Antibody loop substitutions against the YjbR protein from Rhodococcus

The antibody modelled here covers a mostly helical face of the Rhodococcus YjbR protein, where small alanine-lined patches lie beside clusters of acidic side chains, with a few basic and greasy residues between them. All the structures, and the effect of every sequence change, were computed from a structure prediction model's view of the interface; nothing was measured. Residues are numbered sequentially along each chain.

Target, YjbR protein: MALLEDVRPLGTELERSYEVYVRGRLKFRVQQIVYVAFSLDETVMGFAFPREERAALVAGEPHKFQMPPAADMRFNWVHADLAALHPAEARELIVDAWRMVVPLKVSRAYDLANPDGPG
Starting antibody, heavy then light variable domain: VH: QVQLVQSGAEVKKPGSSVKVSCRASGGTLSTSIISWVRQAPGQGLEWMGGIYVLSGSPHYAQKFQGRVTITADASTSTAYMELSSLRSEDTAVYYCARFGLIQSEDRPYRLRSVDYWGQGTLVTVSS VL: AIRMTQSPSSVSASVGDRVTITCRASQSISSVLAWYQQKPGKAPKLLIYSGKYLLSGVPSRFSGSGSGTDFTLTISSLQPEDFATYYCQQYFGFPWTFGPGTKVDIK

Structure prediction before any mutation:
Amino acid sequence: MALLEDVRPLGTELERSYEVYVRGRLKFRVQQIVYVAFSLDETVMGFAFPREERAALVAGEPHKFQMPPAADMRFNWVHADLAALHPAEARELIVDAWRMVVPLKVSRAYDLANPDGPG
Amino acid sequence: QVQLVQSGAEVKKPGSSVKVSCRASGGTLSTSIISWVRQAPGQGLEWMGGIYVLSGSPHYAQKFQGRVTITADASTSTAYMELSSLRSEDTAVYYCARFGLIQSEDRPYRLRSVDYWGQGTLVTVSS
Amino acid sequence: AIRMTQSPSSVSASVGDRVTITCRASQSISSVLAWYQQKPGKAPKLLIYSGKYLLSGVPSRFSGSGSGTDFTLTISSLQPEDFATYYCQQYFGFPWTFGPGTKVDIK
């Protein structure tokens, strides 16, 4: 299903987004805010997701999504098994995570430029 | 801009089956769920089941488990609901509804909900 | 399955009235709840999602509040086009479930 290579281009293509490595883990950031982080073995993707809906996401598809570690429960954050996702699904999740860390006008500009989504 | 167009009304005999189609256009379907909801005359809304379009993974309400089959064809953006062993109490309007990302005017990020409904398909079961 | 109840089952009201409809879930659904409006012979129409967010194009006289098990839809000043049946629906967990509906009729 999805591999890091299917989604990695978004980490630099999305407006204001850039990559960093922190202790060997690849992360996507806007300003100082991490909105995507990969595990060391690149099998788990952590991503920004509204915590109001997080429990429902995990309950609906527990083979794809997991609650974050206890230390991260206070944040808008959830985990996915990357291999359980379709590549298109993974890309949409990353774009929506990025929307959580950019201004409304930047998010809207993306929609105008990408009427069919990330692909 | 998403539109859901359902197949036409049907008159069926008890014991037969009906298959209702729902064609979706506009928006992305990769993370959409297509739900099926019915409404008997004078009654409320009853969720029957839904399907993740991309994976083809269905979920069913217990009441319909064993009688309903929900499928999807992502290549044609069409979902199907088949209800078997029809009885007179299955007379209802059957709706499809899309669950997906909703554009926000107040936030840069999107949340998911059921934002578009088909026009409904009347299925009448009578002898 | 998560059971949903609504109160009142119906209300008779005049144009300009404030109308409040409540919805209760049998277990916590966080804020993962939608409100729909349905007029006779028409498909339901989404008003509010995630408990409190108005869908684009829905008049600001509609508002939603609540989380956990108790949710409220409020129409601050009822208009002639608001006479309809209103349903809540949880989409926290499968199977999804609707409340039984609240009919808002002209007095």

In the starting model, the heavy chain did most of the work. Tyr52 in CDR-H2 lay against target Glu61, and Ser30 and Thr31 in CDR-H1 hydrogen-bonded to target Glu92. The long CDR-H3 ran across target Pro50, Glu53, Asp96, Arg99 and Leu104. The light chain placed Phe92 over target Ala55 and Ala56, while Ser30 and Ser50 bonded to target Glu52 and Glu53. Each variant below was compared with the parent sequence, meaning the best design up to that point.

The first variant carried two CDR-H3 substitutions, tyrosine in place of heavy Gln103 and arginine in place of heavy Pro108. Together they were predicted to diminish binding greatly. Gln103 had hydrogen-bonded to target Asp111, whereas Tyr103 lay against target Leu104. Pro108 had nestled among target Arg99, Val102, Pro103 and Leu104, and Arg108 found no lasting partner. The antibody also settled differently, and heavy Arg110 lost its salt bridge with target Asp96. A likely reason is that a charged side chain suited Pro108's largely nonpolar surroundings poorly, but the pair cannot be separated here. The parent stayed as it was.

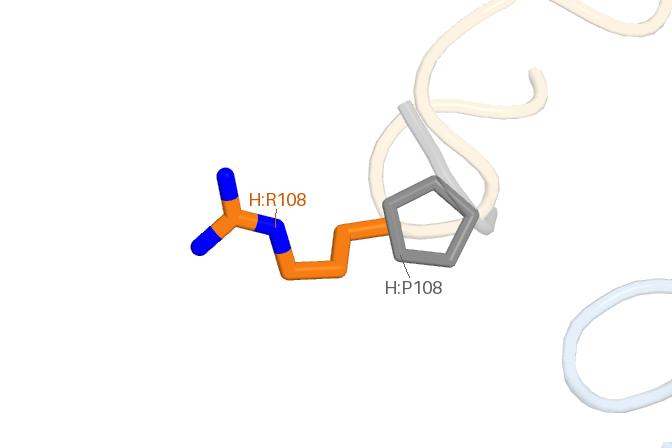
Heavy Pro108 (gray) and the arginine that replaced it (orange), with the old binder laid onto the new pose; target residues are blue where drawn, but none is close enough to appear here. Dashes in these pictures mark polar contacts in a single prediction; the description keeps to bonds found in a majority of the models.

Next came asparagine in place of heavy Arg107, also in CDR-H3. Predicted binding was far weaker, and the substitution was dropped. Arg107 had only brushed target Leu104, and Asn107 reached nothing. Elsewhere, heavy Thr31 lost its contacts with target Glu89 and Glu92, while heavy Arg110 gained a hydrogen bond to the backbone of target Arg99. So small a local change does not explain so large a drop.

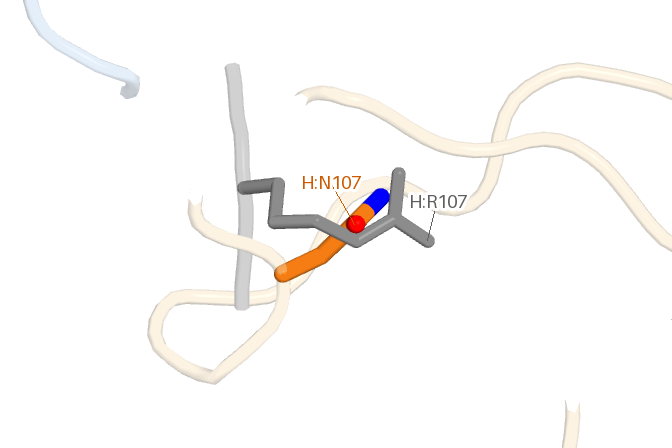
Heavy Arg107 and the asparagine that replaced it, with no target residue close enough to be drawn.

Tyrosine in place of heavy Gln103 was then modelled alone, and the interaction got weaker, though not as drastically as in the earlier pair. The hydrogen bond to target Asp111 gave way to one with target Arg108, and neighbouring Pro108 lost its contacts with target Arg99 and Pro103. The bulkier ring may have disturbed the loop around it. The parent sequence was kept.

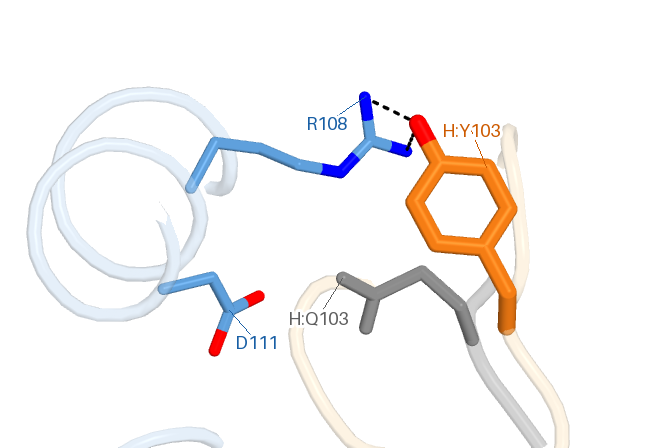
Heavy Gln103 and the tyrosine that replaced it, near target Arg108 and Asp111.

Another variant combined phenylalanine in place of heavy Tyr52 in CDR-H2 with leucine in place of heavy Tyr109 in CDR-H3. Its modelled interaction was much weaker, and it was not carried forward. Tyr52 had rested against target Glu61, and Tyr109 against target Pro50, Arg99 and Met100. With both replaced, the model could no longer place the antibody with confidence. Both substitutions removed a polar hydroxyl, and the second also removed an aromatic ring, so either or both may have mattered.

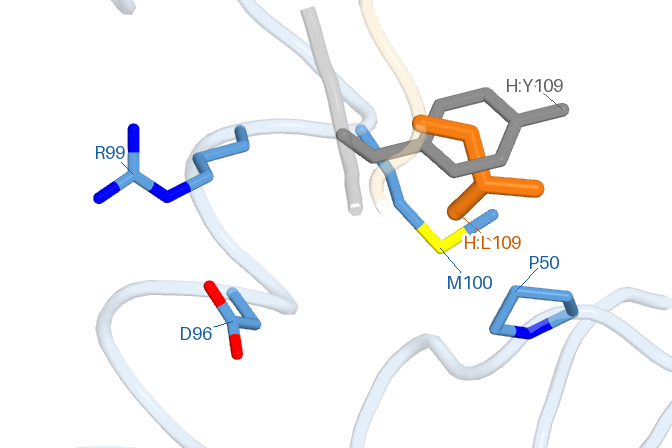
Heavy Tyr109 and the leucine that replaced it, near target Pro50, Asp96, Arg99 and Met100, with the variant laid onto the earlier design's pose.

Arginine in place of heavy Asp106, in the same CDR-H3 loop, was predicted to diminish binding, and the parent remained. Asp106 had made only slight contact with target Leu104, and Arg106 made none that lasted. The antibody shifted: heavy Leu54 moved from target His86 to Ala88, and heavy Pro108 came away from target Arg99. Reversing the charge may have upset an already arginine-rich loop, but the contacts do not settle the matter.

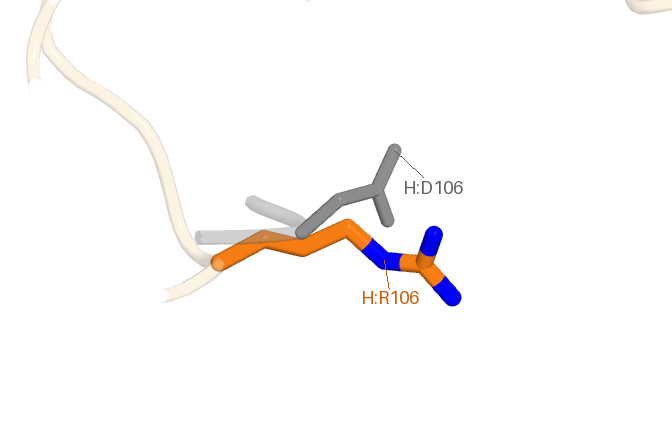
Heavy Asp106 and the arginine that replaced it, with the old binder laid onto the new pose and no target residue close enough to be drawn.

On the light chain, isoleucine in place of Ser30 in CDR-L1 gave weaker predicted binding and was set aside. The serine side chain had hydrogen-bonded to the backbone of target Glu52; the isoleucine lay against target Ala55 instead. The greasy contact apparently did not make up for the lost polar one.

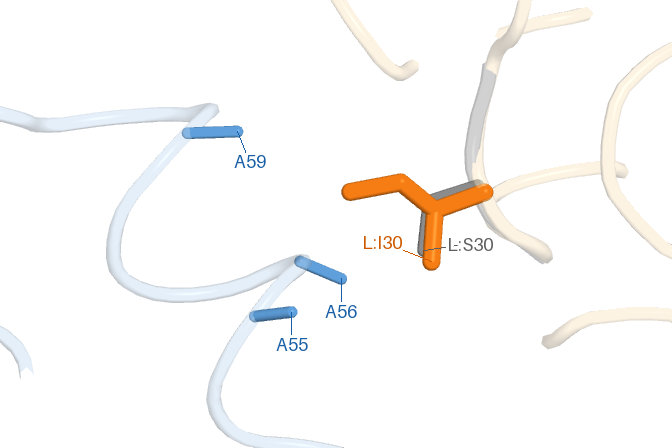
Light Ser30 and the isoleucine that replaced it, near target Ala55, Ala56 and Ala59, with the old binder laid onto the new pose.

A further CDR-H3 variant paired asparagine in place of heavy Arg107 with arginine in place of heavy Tyr109. The modelled interaction got stronger, and this became the parent sequence. Asn107 again touched nothing, but Arg109 formed a salt bridge with target Glu52 and a hydrogen bond to target Asn76, despite lying close to the like-charged target Arg51. The antibody shifted, and heavy Gln103 gained contacts with target Leu104, Ser107 and Arg108. Since Asn107 alone had fared badly, the new charge pairing at 109 is the likelier source of the gain, though Arg109 was never modelled by itself.

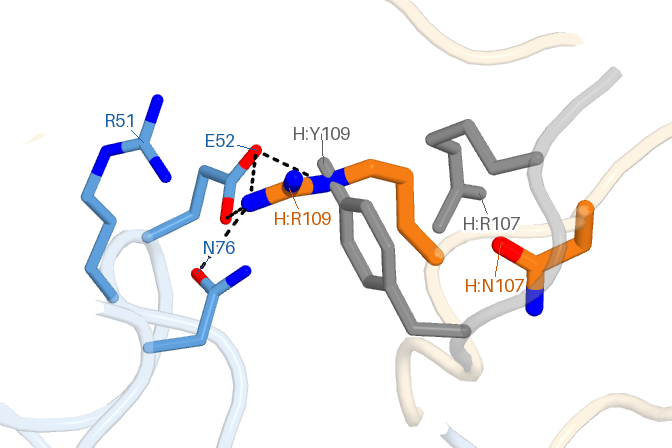
Heavy Tyr109 and Arg107 with the arginine and asparagine that replaced them, near target Arg51, Glu52 and Asn76, with the old binder laid onto the new pose.

With that parent, glycine in place of heavy Leu111 in CDR-H3 was predicted to weaken binding severely, so it was rejected. Leu111 had covered target Pro50, Glu52 and Glu53; with glycine, no reliable placement emerged. Glycine has no side chain to fill that space, which probably explains the loss.

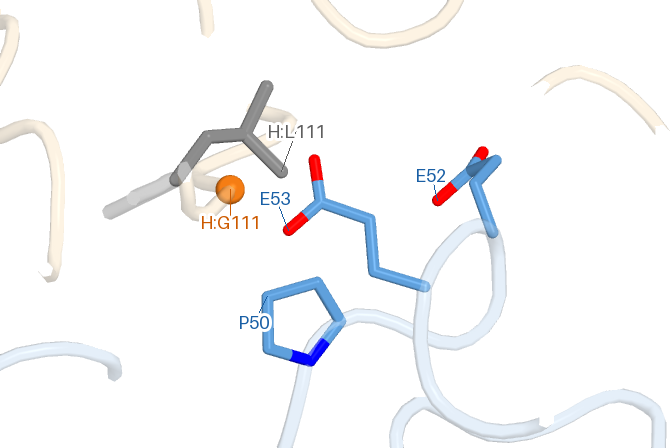
Heavy Leu111 and the glycine that replaced it, near target Pro50, Glu52 and Glu53.

Phenylalanine in place of heavy Leu101 and lysine in place of heavy Glu105, both in CDR-H3, were modelled together. Predicted binding was much weaker, and neither was kept. Phe101 gained contact with target Phe49 and Asp96, where Leu101 had sat only loosely. Glu105 had lain against target Leu104, but Lys105 merely grazed it and Arg108. Heavy Arg110 lost its hydrogen bonds to the backbones of target Arg99 and Val102. Lysine's positive charge near target Arg108 may have hurt, although the two substitutions were not separated.

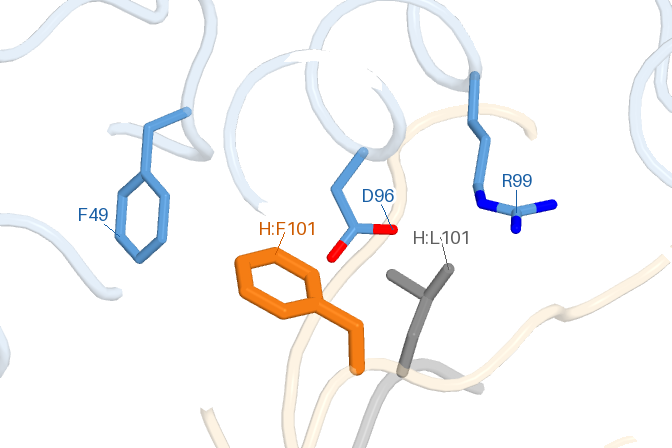
Heavy Leu101 and the phenylalanine that replaced it, near target Phe49, Asp96 and Arg99.

Another pair put arginine in place of heavy Leu101 and tyrosine in place of heavy Gln103. It, too, was predicted to diminish binding greatly, leaving the parent unchanged. Arg101 made only loose contact with target Phe49 and Asp96. Tyr103 kept the hydrogen bond to target Asp111 and met target Arg99, but gave up glutamine's contacts with target Leu104, Ser107 and Arg108. Two larger side chains may simply have crowded the loop.

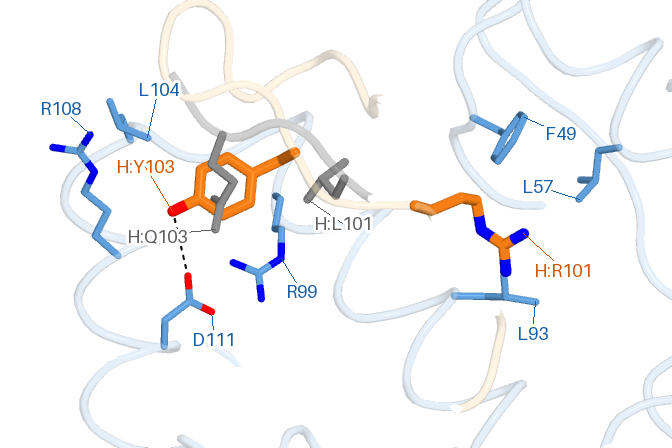
Heavy Gln103 and Leu101 with the tyrosine and arginine that replaced them, near target Phe49, Arg99, Leu104, Arg108 and Asp111.

Phenylalanine in place of light Tyr91, in CDR-L3, was predicted to boost binding, and it joined the parent sequence. Both side chains only skimmed target Ala56. Elsewhere, light Ser30 regained its hydrogen bond to the backbone of target Glu52. Losing a hydroxyl may suit this alanine-lined area, but the direct contacts explain little of the gain.

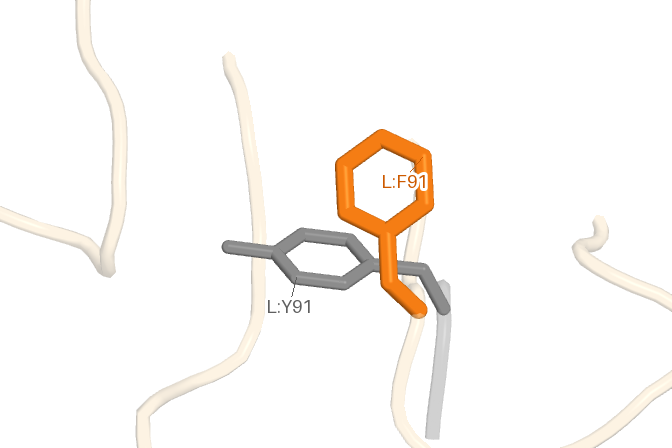
Light Tyr91 and the phenylalanine that replaced it, with no target residue close enough to be drawn.

Glycine in place of heavy Leu111 was then modelled on the updated parent. The modelled interaction again became much weaker, and leucine stayed. Only faint contact with target Pro50 and Glu53 remained, and neighbouring heavy Arg112 lost its salt bridge with target Glu53. The missing side-chain bulk is again the simplest explanation.

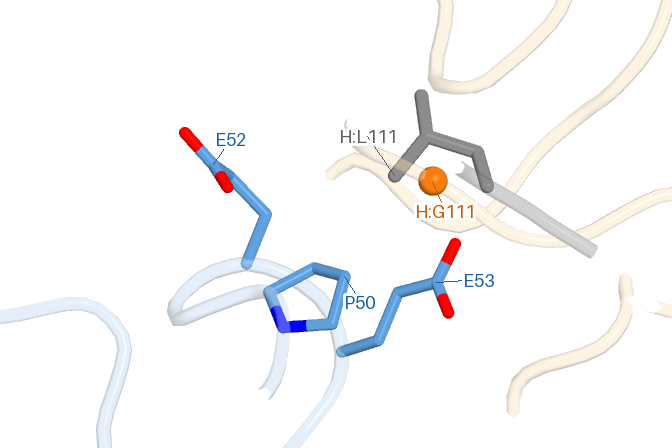
Heavy Leu111 and the glycine that replaced it, near target Pro50, Glu52 and Glu53.

In CDR-H2, isoleucine in place of heavy Leu54 left predicted binding essentially unchanged, and the parent was retained. Leucine had lain against target Ala88 and Glu89; isoleucine did the same and also reached Glu92. The two are similar in size and greasiness, which fits the result.

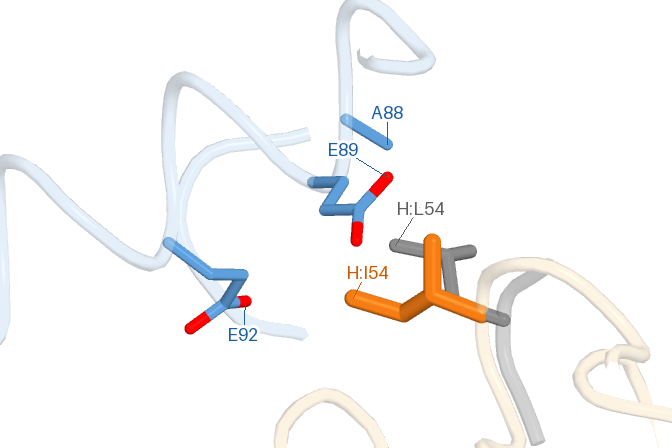
Heavy Leu54 and the isoleucine that replaced it, near target Ala88, Glu89 and Glu92.

Arginine in place of heavy Leu101, now without a companion, made predicted binding far weaker, so it was not adopted. Arg101 did form a salt bridge with target Asp96 and lie against target Phe49. Meanwhile heavy Gln103 lost its bonds to target Arg108 and Asp111, and heavy Glu105 left target Leu104. The larger side chain probably disturbed the loop at a greater cost than its new salt bridge repaid.

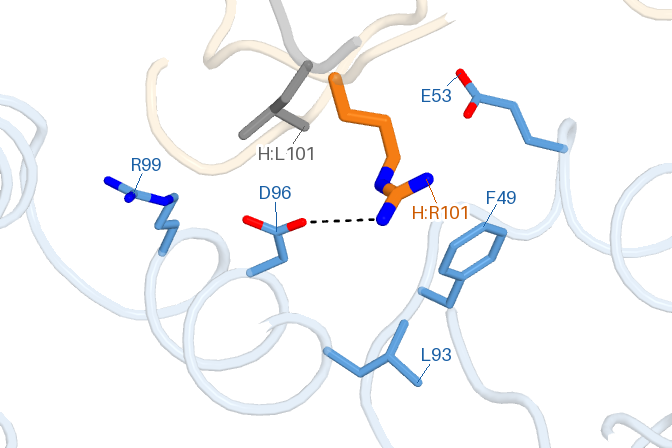
Heavy Leu101 and the arginine that replaced it, near target Phe49, Glu53, Leu93, Asp96 and Arg99.

The last variant joined lysine in place of heavy Tyr52 with arginine in place of heavy Pro108. Predicted binding was much weaker, and the parent sequence stood. Tyr52 had both hydrogen-bonded to and lain against target Glu61; Lys52 replaced this with a salt bridge. Position 108 had no steady partner before or after. Heavy Arg112 also lost its salt bridge with target Asp96. Lysine lacks tyrosine's aromatic surface, which may have counted, but the pair leaves the cause open.

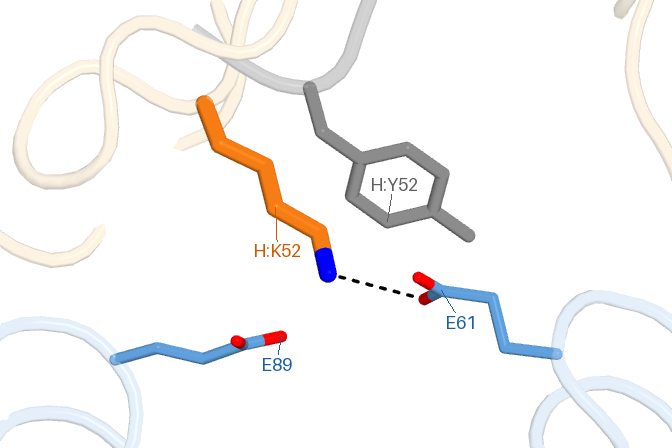
Heavy Tyr52 and the lysine that replaced it, near target Glu61 and Glu89.

The best design therefore carried heavy Asn107, heavy Arg109 and light Phe91, and its predicted binding was far stronger than that of the starting antibody.

Best design, heavy then light variable domain: VH: QVQLVQSGAEVKKPGSSVKVSCRASGGTLSTSIISWVRQAPGQGLEWMGGIYVLSGSPHYAQKFQGRVTITADASTSTAYMELSSLRSEDTAVYYCARFGLIQSEDNPRRLRSVDYWGQGTLVTVSS VL: AIRMTQSPSSVSASVGDRVTITCRASQSISSVLAWYQQKPGKAPKLLIYSGKYLLSGVPSRFSGSGSGTDFTLTISSLQPEDFATYYCQQFFGFPWTFGPGTKVDIK

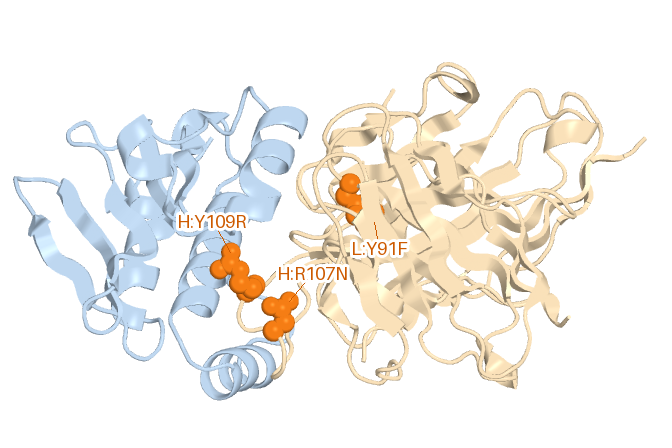
The whole final complex, with the target in pale blue, the binder in pale orange and the side chains that differ from the start shown as orange spheres.

For this target, the predictions favor a heavy-chain CDR-H3 that answers acidic patches with well-placed arginines: Arg109 toward target Glu52, and Arg112 toward target Glu53 and Asp96. Position was decisive, since arginine at 101 was unfavorable even with a salt bridge. Leu111 should keep its greasy bulk over target Pro50 and Glu53, as glycine failed in both parents. Gln103 is best left as a compact polar residue, because tyrosine was unfavorable alone and in both pairs. Leu101 is also best kept, though phenylalanine there was seen only beside another substitution. Tyr52, facing target Glu61, looks worth retaining, with the caution that its replacements were always paired; the same caution applies to avoiding arginine at 108. Position 54 accepts either leucine or isoleucine. On the light chain, the predictions favor a small polar Ser30 for the backbone of target Glu52 and phenylalanine at 91, while Phe92, never varied, covers target Ala55 and Ala56. Asn107 is favored only alongside Arg109, and arginine at 106 is best avoided.